Tuning a minibinder against a PrcB C-terminal domain protein

The target is a PrcB C-terminal domain-containing protein from Methylomonas methanica.

Target sequence, possibly one domain of the protein: MSAISVILVIFTASDTYASQPDLGAIQHRFVEMGVGVERHHINSEEQWRAFWARFAMSDPPNIDFRNNDILVVLGGTQGSGGYSIHIKDVDSRPHRTVVRLLVCHPPKDSTEVTEVTSPYDVVLAPKLATPIDWITIEGCNQ

Starting minibinder: GMKKYKVDADIDGVIVPLPVEANENYDLDDIVDDIIDVVRDNVDGDKDYTVVVALYDEDGNLLKEKQVEIKKR

Predicted complex (target, then binder):
Amino acid sequence: MSAISVILVIFTASDTYASQPDLGAIQHRFVEMGVGVERHHINSEEQWRAFWARFAMSDPPNIDFRNNDILVVLGGTQGSGGYSIHIKDVDSRPHRTVVRLLVCHPPKDSTEVTEVTSPYDVVLAPKLATPIDWITIEGCNQ
Amino acid sequence: GMKKYKVDADIDGVIVPLPVEANENYDLDDIVDDIIDVVRDNVDGDKDYTVVVALYDEDGNLLKEKQVEIKKR
Repeated sequence: MSAISVILVIFTASDTYASQPDLGAIQHRFVEMGVGVERHHINSEEQWRAFWARFAMSDPPNIDFRNNDILVVLGGTQGSGGYSIHIKDVDSRPHRTVVRLLVCHPPKDSTEVTEVTSPYDVVLAPKLATPIDWITIEGCNQ
Repeated sequence: GMKKYKVDADIDGVIVPLPVEANENYDLDDIVDDIIDVVRDNVDGDKDYTVVVALYDEDGNLLKEKQVEIKKR
């Protein structure tokens, strides 16, 4: 098995969290506004409404913040497709939470793509201990 | 705040650059172990691998280095 095959296998990513909040109503605004890289721990309705209000006048989906938190990550606005960002692991501990992110880049040999994109990921989590410690590992290829 | 690192994962002689960004108080040994876990989870299980993870600061100073043997599955 070649080293190139190992590289491709290492960075295949999936964001298959069940019951994640639906950002469909606002996600087009990430590109339109040219958002940067952002990491959000949303633990109240007020924080959720403040985040949503940056992008839409509509109400956000209802979330029970007594029992849940939201993690939203924005990968920043990119000049091409092929980028993705994934919340790979949420390791909840009594006095802190570790959130592990993976950022994937388009393959080196991809053709020129002029489509502007803004990758993101979102998960619904149980209430998380603070502080949140983030680690982002970059370099996976699609 | 956040701090950036340069990481090289040497997988049987093939260098894979894996830049890392983490909170500034994130333990460096934990970063290296997280990278090793990523490599372990993603290599083919068809043979043994020797993996050397080298963690550098932004100035190129070596901060940590760890070698592991990942056994055939």

Every structure and every effect on binding described here is computed, not measured.

Round 1 tries M2F in the binder's first strand, and the predicted verdict is a large gain. Met2 only grazes the target's Arg39 and Trp134, whereas Phe2 rests against both. A flat aromatic ring is a good partner for arginine's charged group and for tryptophan's rings, which plausibly explains the gain. It comes even though the binder's Val16 and Leu18 lose touch with target Ile7 and Phe11, and it may help that binder Glu21 no longer sits near the like-charged target Glu138. This design becomes the template, the best so far, on which new mutations are made.

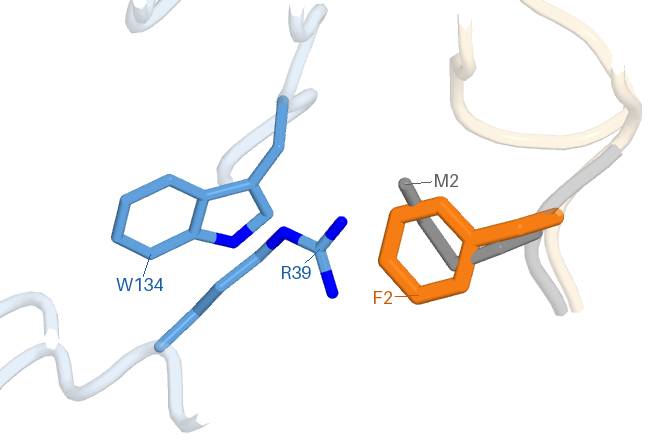
M2F beside Arg39 and Trp134, with the old side chain in gray, the new one in orange and target residues in blue. Here and below, any dashes link polar atoms that lie close in one sampled model; the text goes by what most predictions agree on, which may be fewer bonds.

Round 2 makes L18F in the second strand. Our model suggests that it greatly hinders recognition of the target. Leu18 lies against the target's Gly139, while Phe18 meets the target's Phe11 and Ile137 instead. These look like suitable hydrophobic partners, so the contacts alone do not explain the loss. The template keeps Leu18.

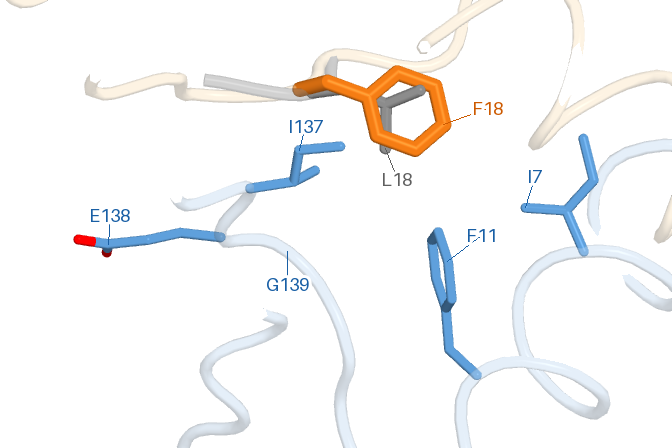
L18F among the target's Ile7, Phe11, Ile137, Glu138 and Gly139.

When round 3 introduces I35L/D41W into the template's first helix, predicted binding is severely weakened. In the template, Ile35 leans on the target's Ile137 and Asp41 just brushes the target's Lys88. The variant cannot be placed reliably on the target, so there are no new contacts to read. Either the reshaped side chain at 35 or the bulky ring replacing a charge at 41 could be responsible, and both are dropped.

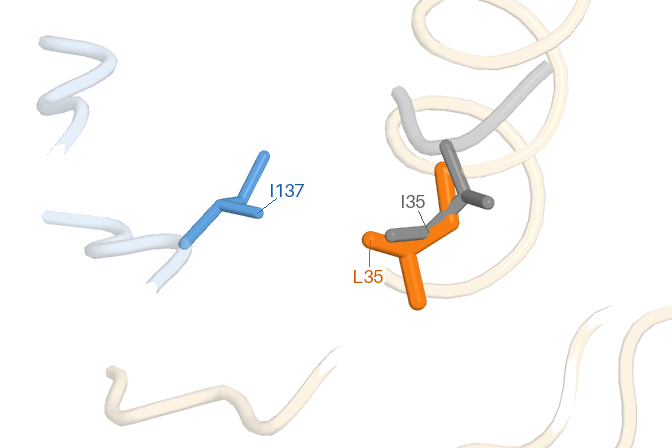
I35L next to the target's Ile137.

Round 4 changes the second strand with V20L/N23I, which would seem to leave predicted affinity much lower. Val20 sits against the target's Ile135 and Ile137. Asn23 touches target Asp133 and hydrogen bonds to the backbone of target Trp134 through both its own backbone and its side chain. No dependable binding mode emerges for the variant. Isoleucine cannot make that side-chain bond and leucine may crowd its neighbors, but the two effects cannot be separated. Neither mutation is kept.

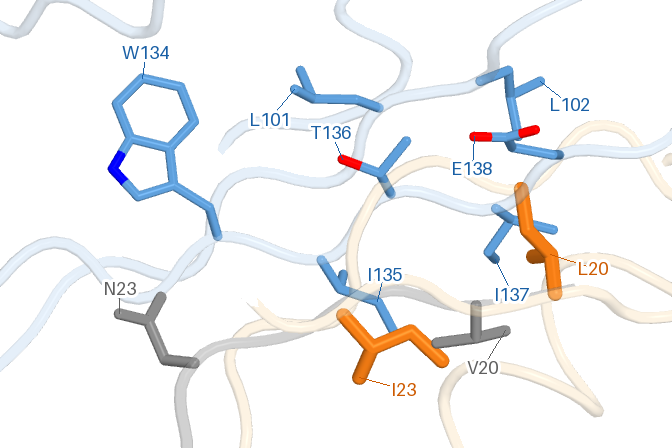
V20L/N23I laid onto the template's pose, near target Leu101, Leu102 and Trp134 through Glu138.

Round 5 brings P17K/Y26R. Judged against the template, the pair confers sharply diminished binding in the prediction. Pro17, in the second strand, hardly reaches the target's Glu138 and Gly139, but the loop residue Tyr26 covers the target's Val98, Asp133, Trp134 and Ile135. Arginine may be a poor substitute for a ring on that largely hydrophobic patch. However, the variant's placement is uncertain and losing the proline could matter too. The template stands.

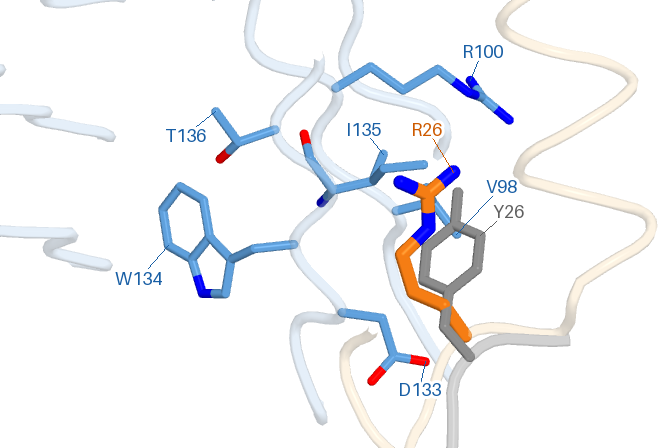
Y26R laid onto the template's pose, near target Val98, Arg100 and Asp133 through Thr136.

In round 6, F2W may render the binder far less potent at binding the target, according to the model. Trp2 contacts the target's Arg39 and Trp134 just as Phe2 does, so the partners offer no explanation. With both methionine and tryptophan faring worse, this site may prefer a ring of modest size. Phe2 stays.

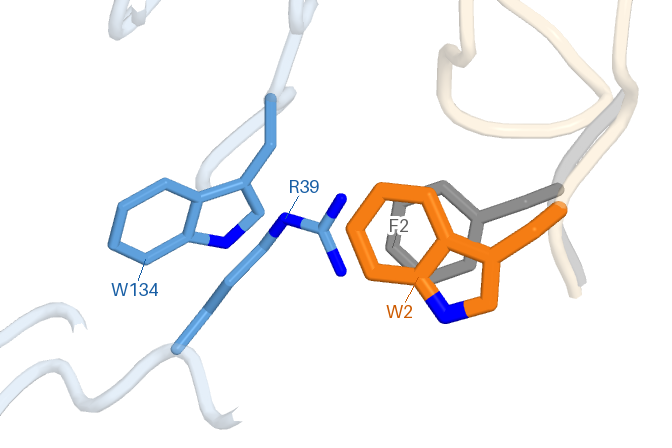
F2W with the target's Arg39 and Trp134.

Round 7 tests D34Y in the helix, and the computed verdict is a large loss. Asp34 rests on the target's Arg100 and Ile135 and forms a salt bridge with that arginine. Tyr34 keeps both neighbors and adds target Ile137, but it has no negative charge. The extra hydrophobic contact apparently cannot pay for the missing salt bridge, and the template retains Asp34.

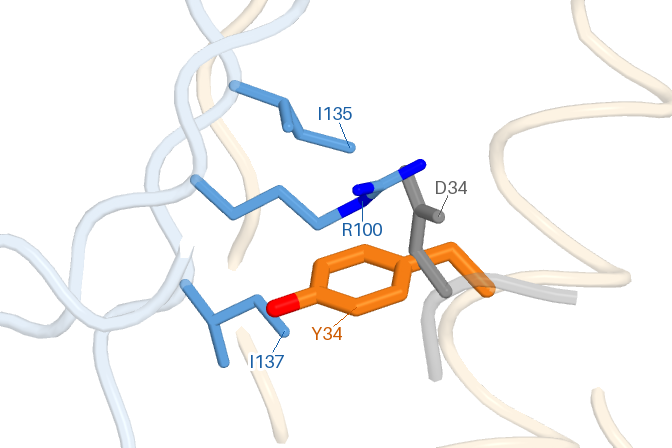
D34Y beside the target's Arg100, Ile135 and Ile137.

Round 8 combines E21P/D30E, and our model suggests that recognition of the target suffers badly. Glu21, in the second strand, forms a salt bridge with target Arg39 and pairs its backbone with that of target Thr136. Asp30, in the helix, forms salt bridges with target Arg93 and Arg96. The variant has no trustworthy position on the target. Proline is the likelier culprit, since it lacks both the charge and the backbone NH used in strand pairing, but D30E is not tested alone. Both are discarded.

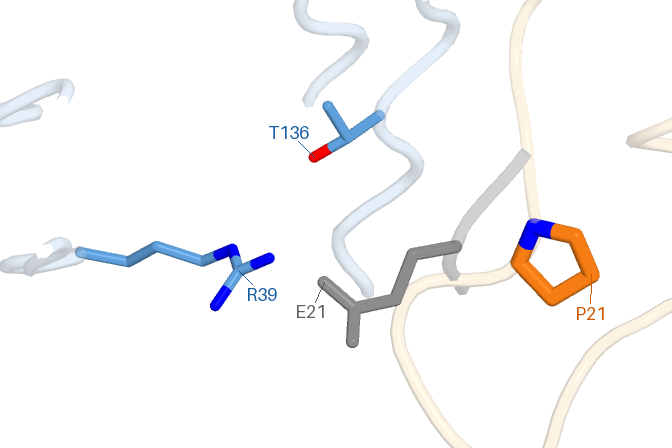
E21P laid onto the template's pose, with the target's Arg39 and Thr136.

When round 9 puts I35V into the helix, predicted binding is greatly improved. Ile35 and Val35 both lean on the target's Ile137, so no new partner accounts for the change. Valine keeps isoleucine's branching near the backbone but is one carbon smaller, and it may let the helix settle more comfortably. That would fit the poor showing of the larger leucine, although that variant carried another mutation. I35V joins M2F in the template.

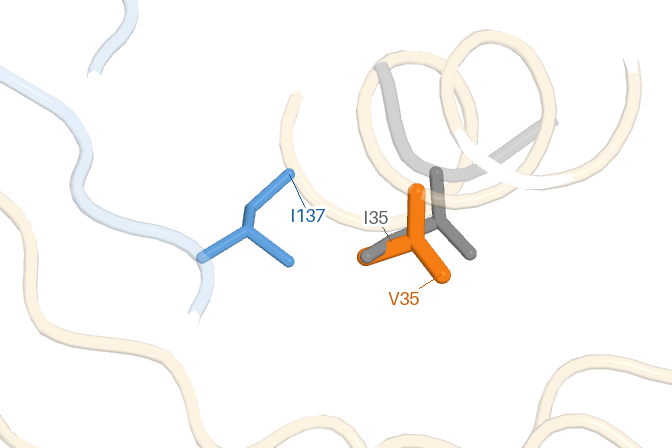
I35V next to the target's Ile137.

Round 10 makes P17S in the second strand, and it would seem that computed affinity ends up far lower. Pro17 only skims the target's Glu138 and Gly139, yet with serine the model cannot settle on how the binder sits. Both variants lacking this proline behave that way, so its rigid ring may help shape the strand. Pro17 remains.

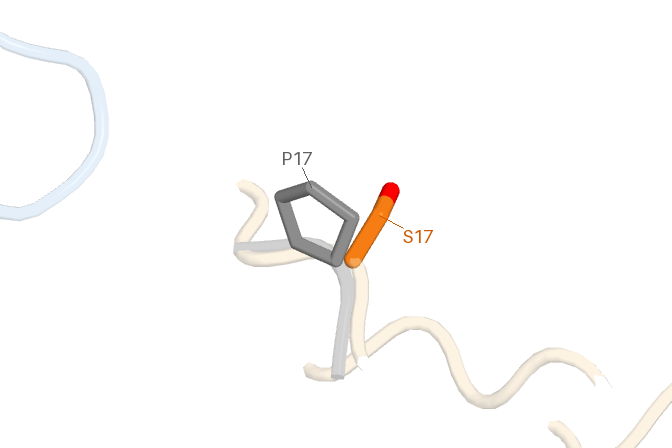
P17S laid onto the template's pose, with no target residue near enough to draw.

Round 11 tries V43A in a binder loop. Judged against the template, it confers essentially no change in predicted binding. Neither valine nor alanine makes lasting contact with the target here, which probably explains why trimming the side chain matters so little. The template keeps Val43.

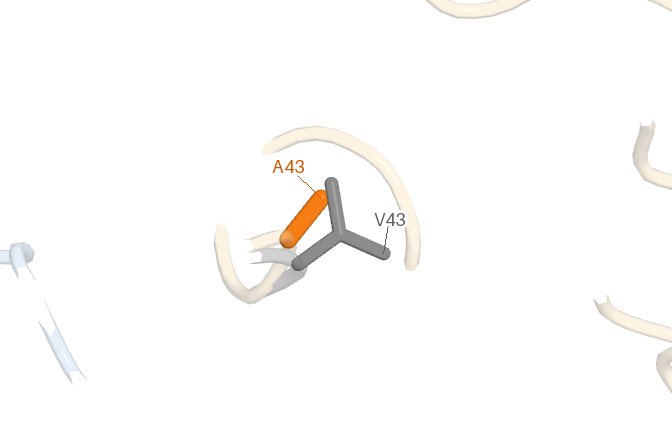
V43A, with the old binder laid onto the new pose and no target residue near enough to draw.

In round 12, P19K/N42R may make for a more potent binder, by the model's estimate. In the second strand, Lys19 keeps Pro19's backbone hydrogen bond to target Glu138 but no longer presses against that residue. In the helix, Asn42 has no stable target partner, while the longer Arg42 reaches target Cys140 and hydrogen bonds to the backbone of target Asn141. Binder Val20 also loses contact with target Ile137. The gain could come from the added reach or from freeing a paired strand of a proline, and this round cannot say which. Both mutations enter the template.

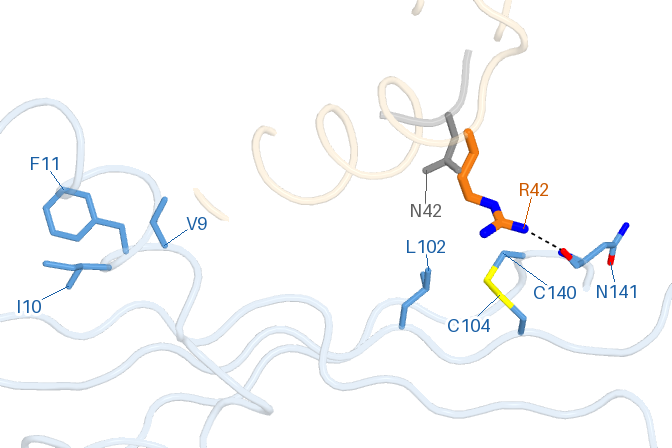
N42R with the target's Val9, Ile10, Phe11, Leu102, Cys104, Cys140 and Asn141.

Round 13 tests D34Q, and the predicted verdict is a heavy loss. Gln34 still lies against the target's Arg100 and Ile135, but offers the arginine a neutral hydrogen bond in place of Asp34's salt bridge. The binder's Asp37 takes up a bridge to Arg100, while its Val38 and Asp41 lose their hold on target Lys88. The charge at 34 may therefore help position a whole stretch of helix. The mutation is dropped.

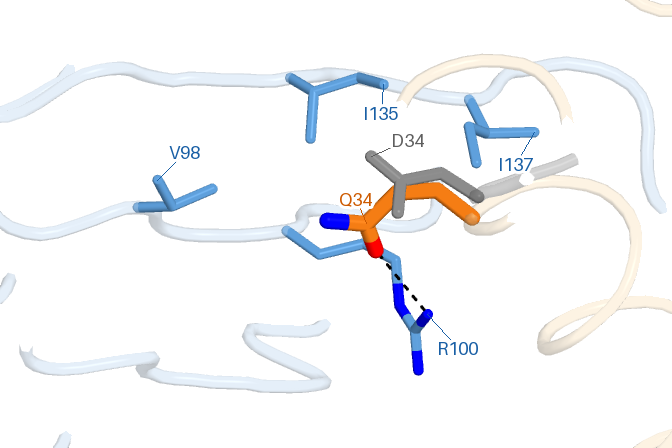
D34Q among the target's Val98, Arg100, Ile135 and Ile137.

Round 14 places A22I in the second strand, and our model suggests that it strongly impairs recognition. Ile22 touches the target's Ile135 as Ala22 does, but binder Ile31 loses contact with that same residue and binder Phe2 comes away from target Trp134. The larger side chain may act as a wedge that holds other parts of the binder off the surface. Ala22 stays.

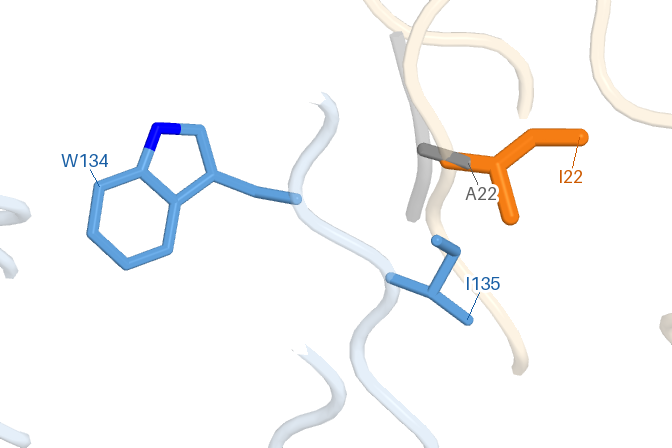
A22I beside the target's Trp134 and Ile135.

When round 15 introduces V20H into the same strand, modelled binding is greatly weakened. Val20 contacts the target's Ile135, and His20 reaches Ile137 as well. But the binder shifts: its Phe2 leaves target Arg39 and Trp134, and its Asn23 loses backbone pairing with Trp134. A bigger, more polar side chain seems to fit poorly on these isoleucines, and size may also have counted against leucine earlier. The template keeps Val20.

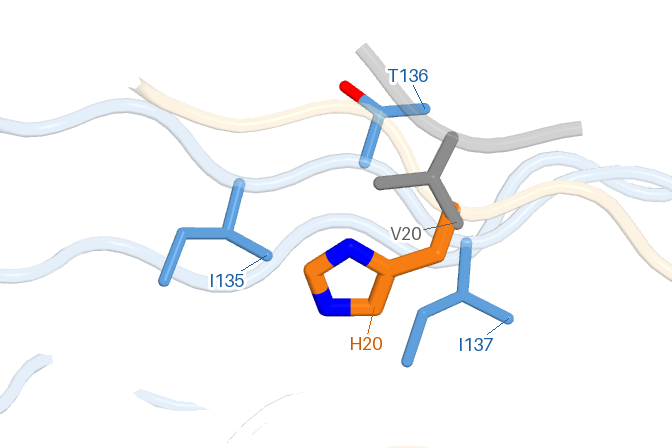
V20H with the target's Ile135, Thr136 and Ile137.

Round 16 tries D34A, which would seem to leave expected affinity far lower. Ala34 gives up Asp34's salt bridge and makes only glancing contact with the target's Arg100, Ile135 and Ile137. As with glutamine, binder Asp37 pairs with Arg100 while binder Val38 and Asp41 let go of target Lys88. Large, medium and small neutral replacements all fare badly, which points to the charge as the important feature. Asp34 is retained.

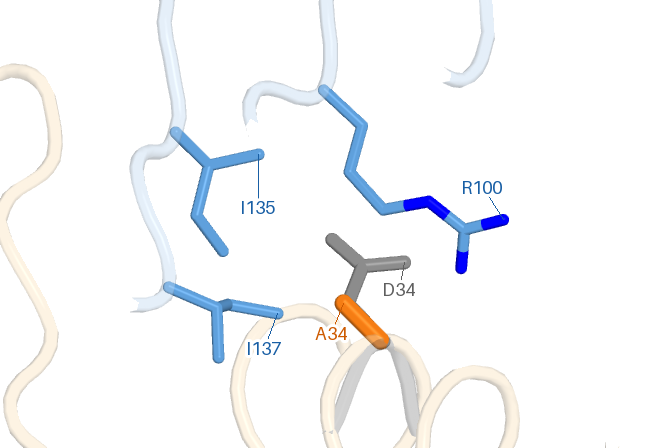
D34A beside the target's Arg100, Ile135 and Ile137.

Round 17 combines A22M/R42N. Compared with the template, the pair confers much poorer predicted binding. Met22 keeps alanine's contact with target Ile135, while Asn42 meets target Ile10 and Phe11 instead of Cys140 and Asn141. The binder moves, with its Val14 touching target Ala3 and its Asn23 bonding to the backbone of target Ile132. Its Tyr26, Ile31 and Val38 lose target Asp133, Ile135 and Lys88, respectively. The Ile31 loss echoes A22I and suggests crowding at 22, though the reversion at 42 may contribute. Neither is kept.

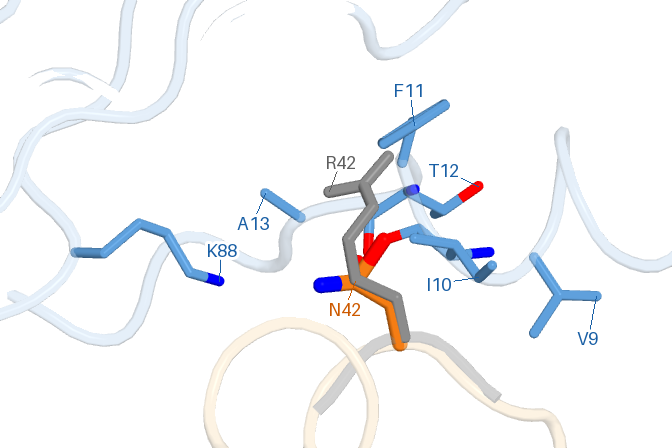
R42N, with the old binder laid onto the new pose, near target Val9 through Ala13 and Lys88.

In round 18, R42M may leave the binder about as potent as the template, going by the prediction. Met42 has no persistent target contact, giving up Arg42's hold on target Cys140 and Asn141, while binder Val38 gains contact with target Ile137. Either that compensates or the arginine's contacts are worth little, so the gain in round 12 cannot simply be credited to them. The template keeps Arg42.

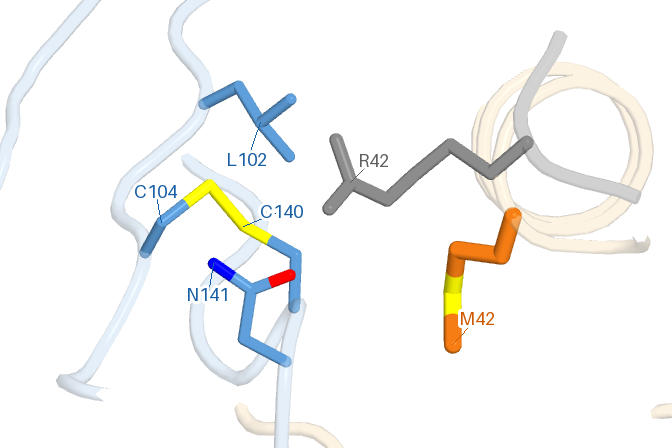
R42M with the target's Leu102, Cys104, Cys140 and Asn141.

The best design overall carries M2F/P19K/I35V/N42R. It is predicted to bind far better than the starting design, and its interface is modelled with confidence.

Final sequence: GFKKYKVDADIDGVIVPLKVEANENYDLDDIVDDVIDVVRDRVDGDKDYTVVVALYDEDGNLLKEKQVEIKKR

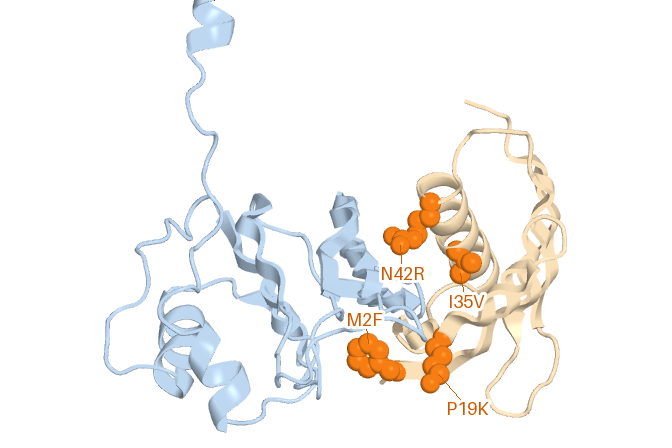
The final complex, with the target in pale blue, the binder in pale orange and side chains that differ from the start as orange spheres.

The predictions favor a binder that lays a strand alongside the target's, with positions 19, 21 and 23 pairing backbone to backbone with target Glu138, Thr136 and Trp134. Asparagine at 23 adds a side-chain hydrogen bond. Over the target's Ile135 and Ile137, they favor compact hydrophobic side chains: valine at 20 and 35 and alanine at 22, supported by binder Ile31. Aromatic rings suit the flanks, with binder Phe2 on target Arg39 and Trp134, and binder Tyr26 on target Val98, Asp133 and Ile135.

Acidic side chains should face the target's positive charges. The evidence is strongest for binder Asp34 against Arg100, while the bridges from binder Glu21 to Arg39 and binder Asp41 to Lys88 are never probed alone. Positions 42 and 43 tolerate some change. The predictions argue against neutralizing 34, replacing Pro17, enlarging Phe2 to tryptophan, adding bulk at 18, 20 or 22, and probably placing proline at 21. On this target, a side chain that touches more residues is often predicted to bind worse than one that fits snugly.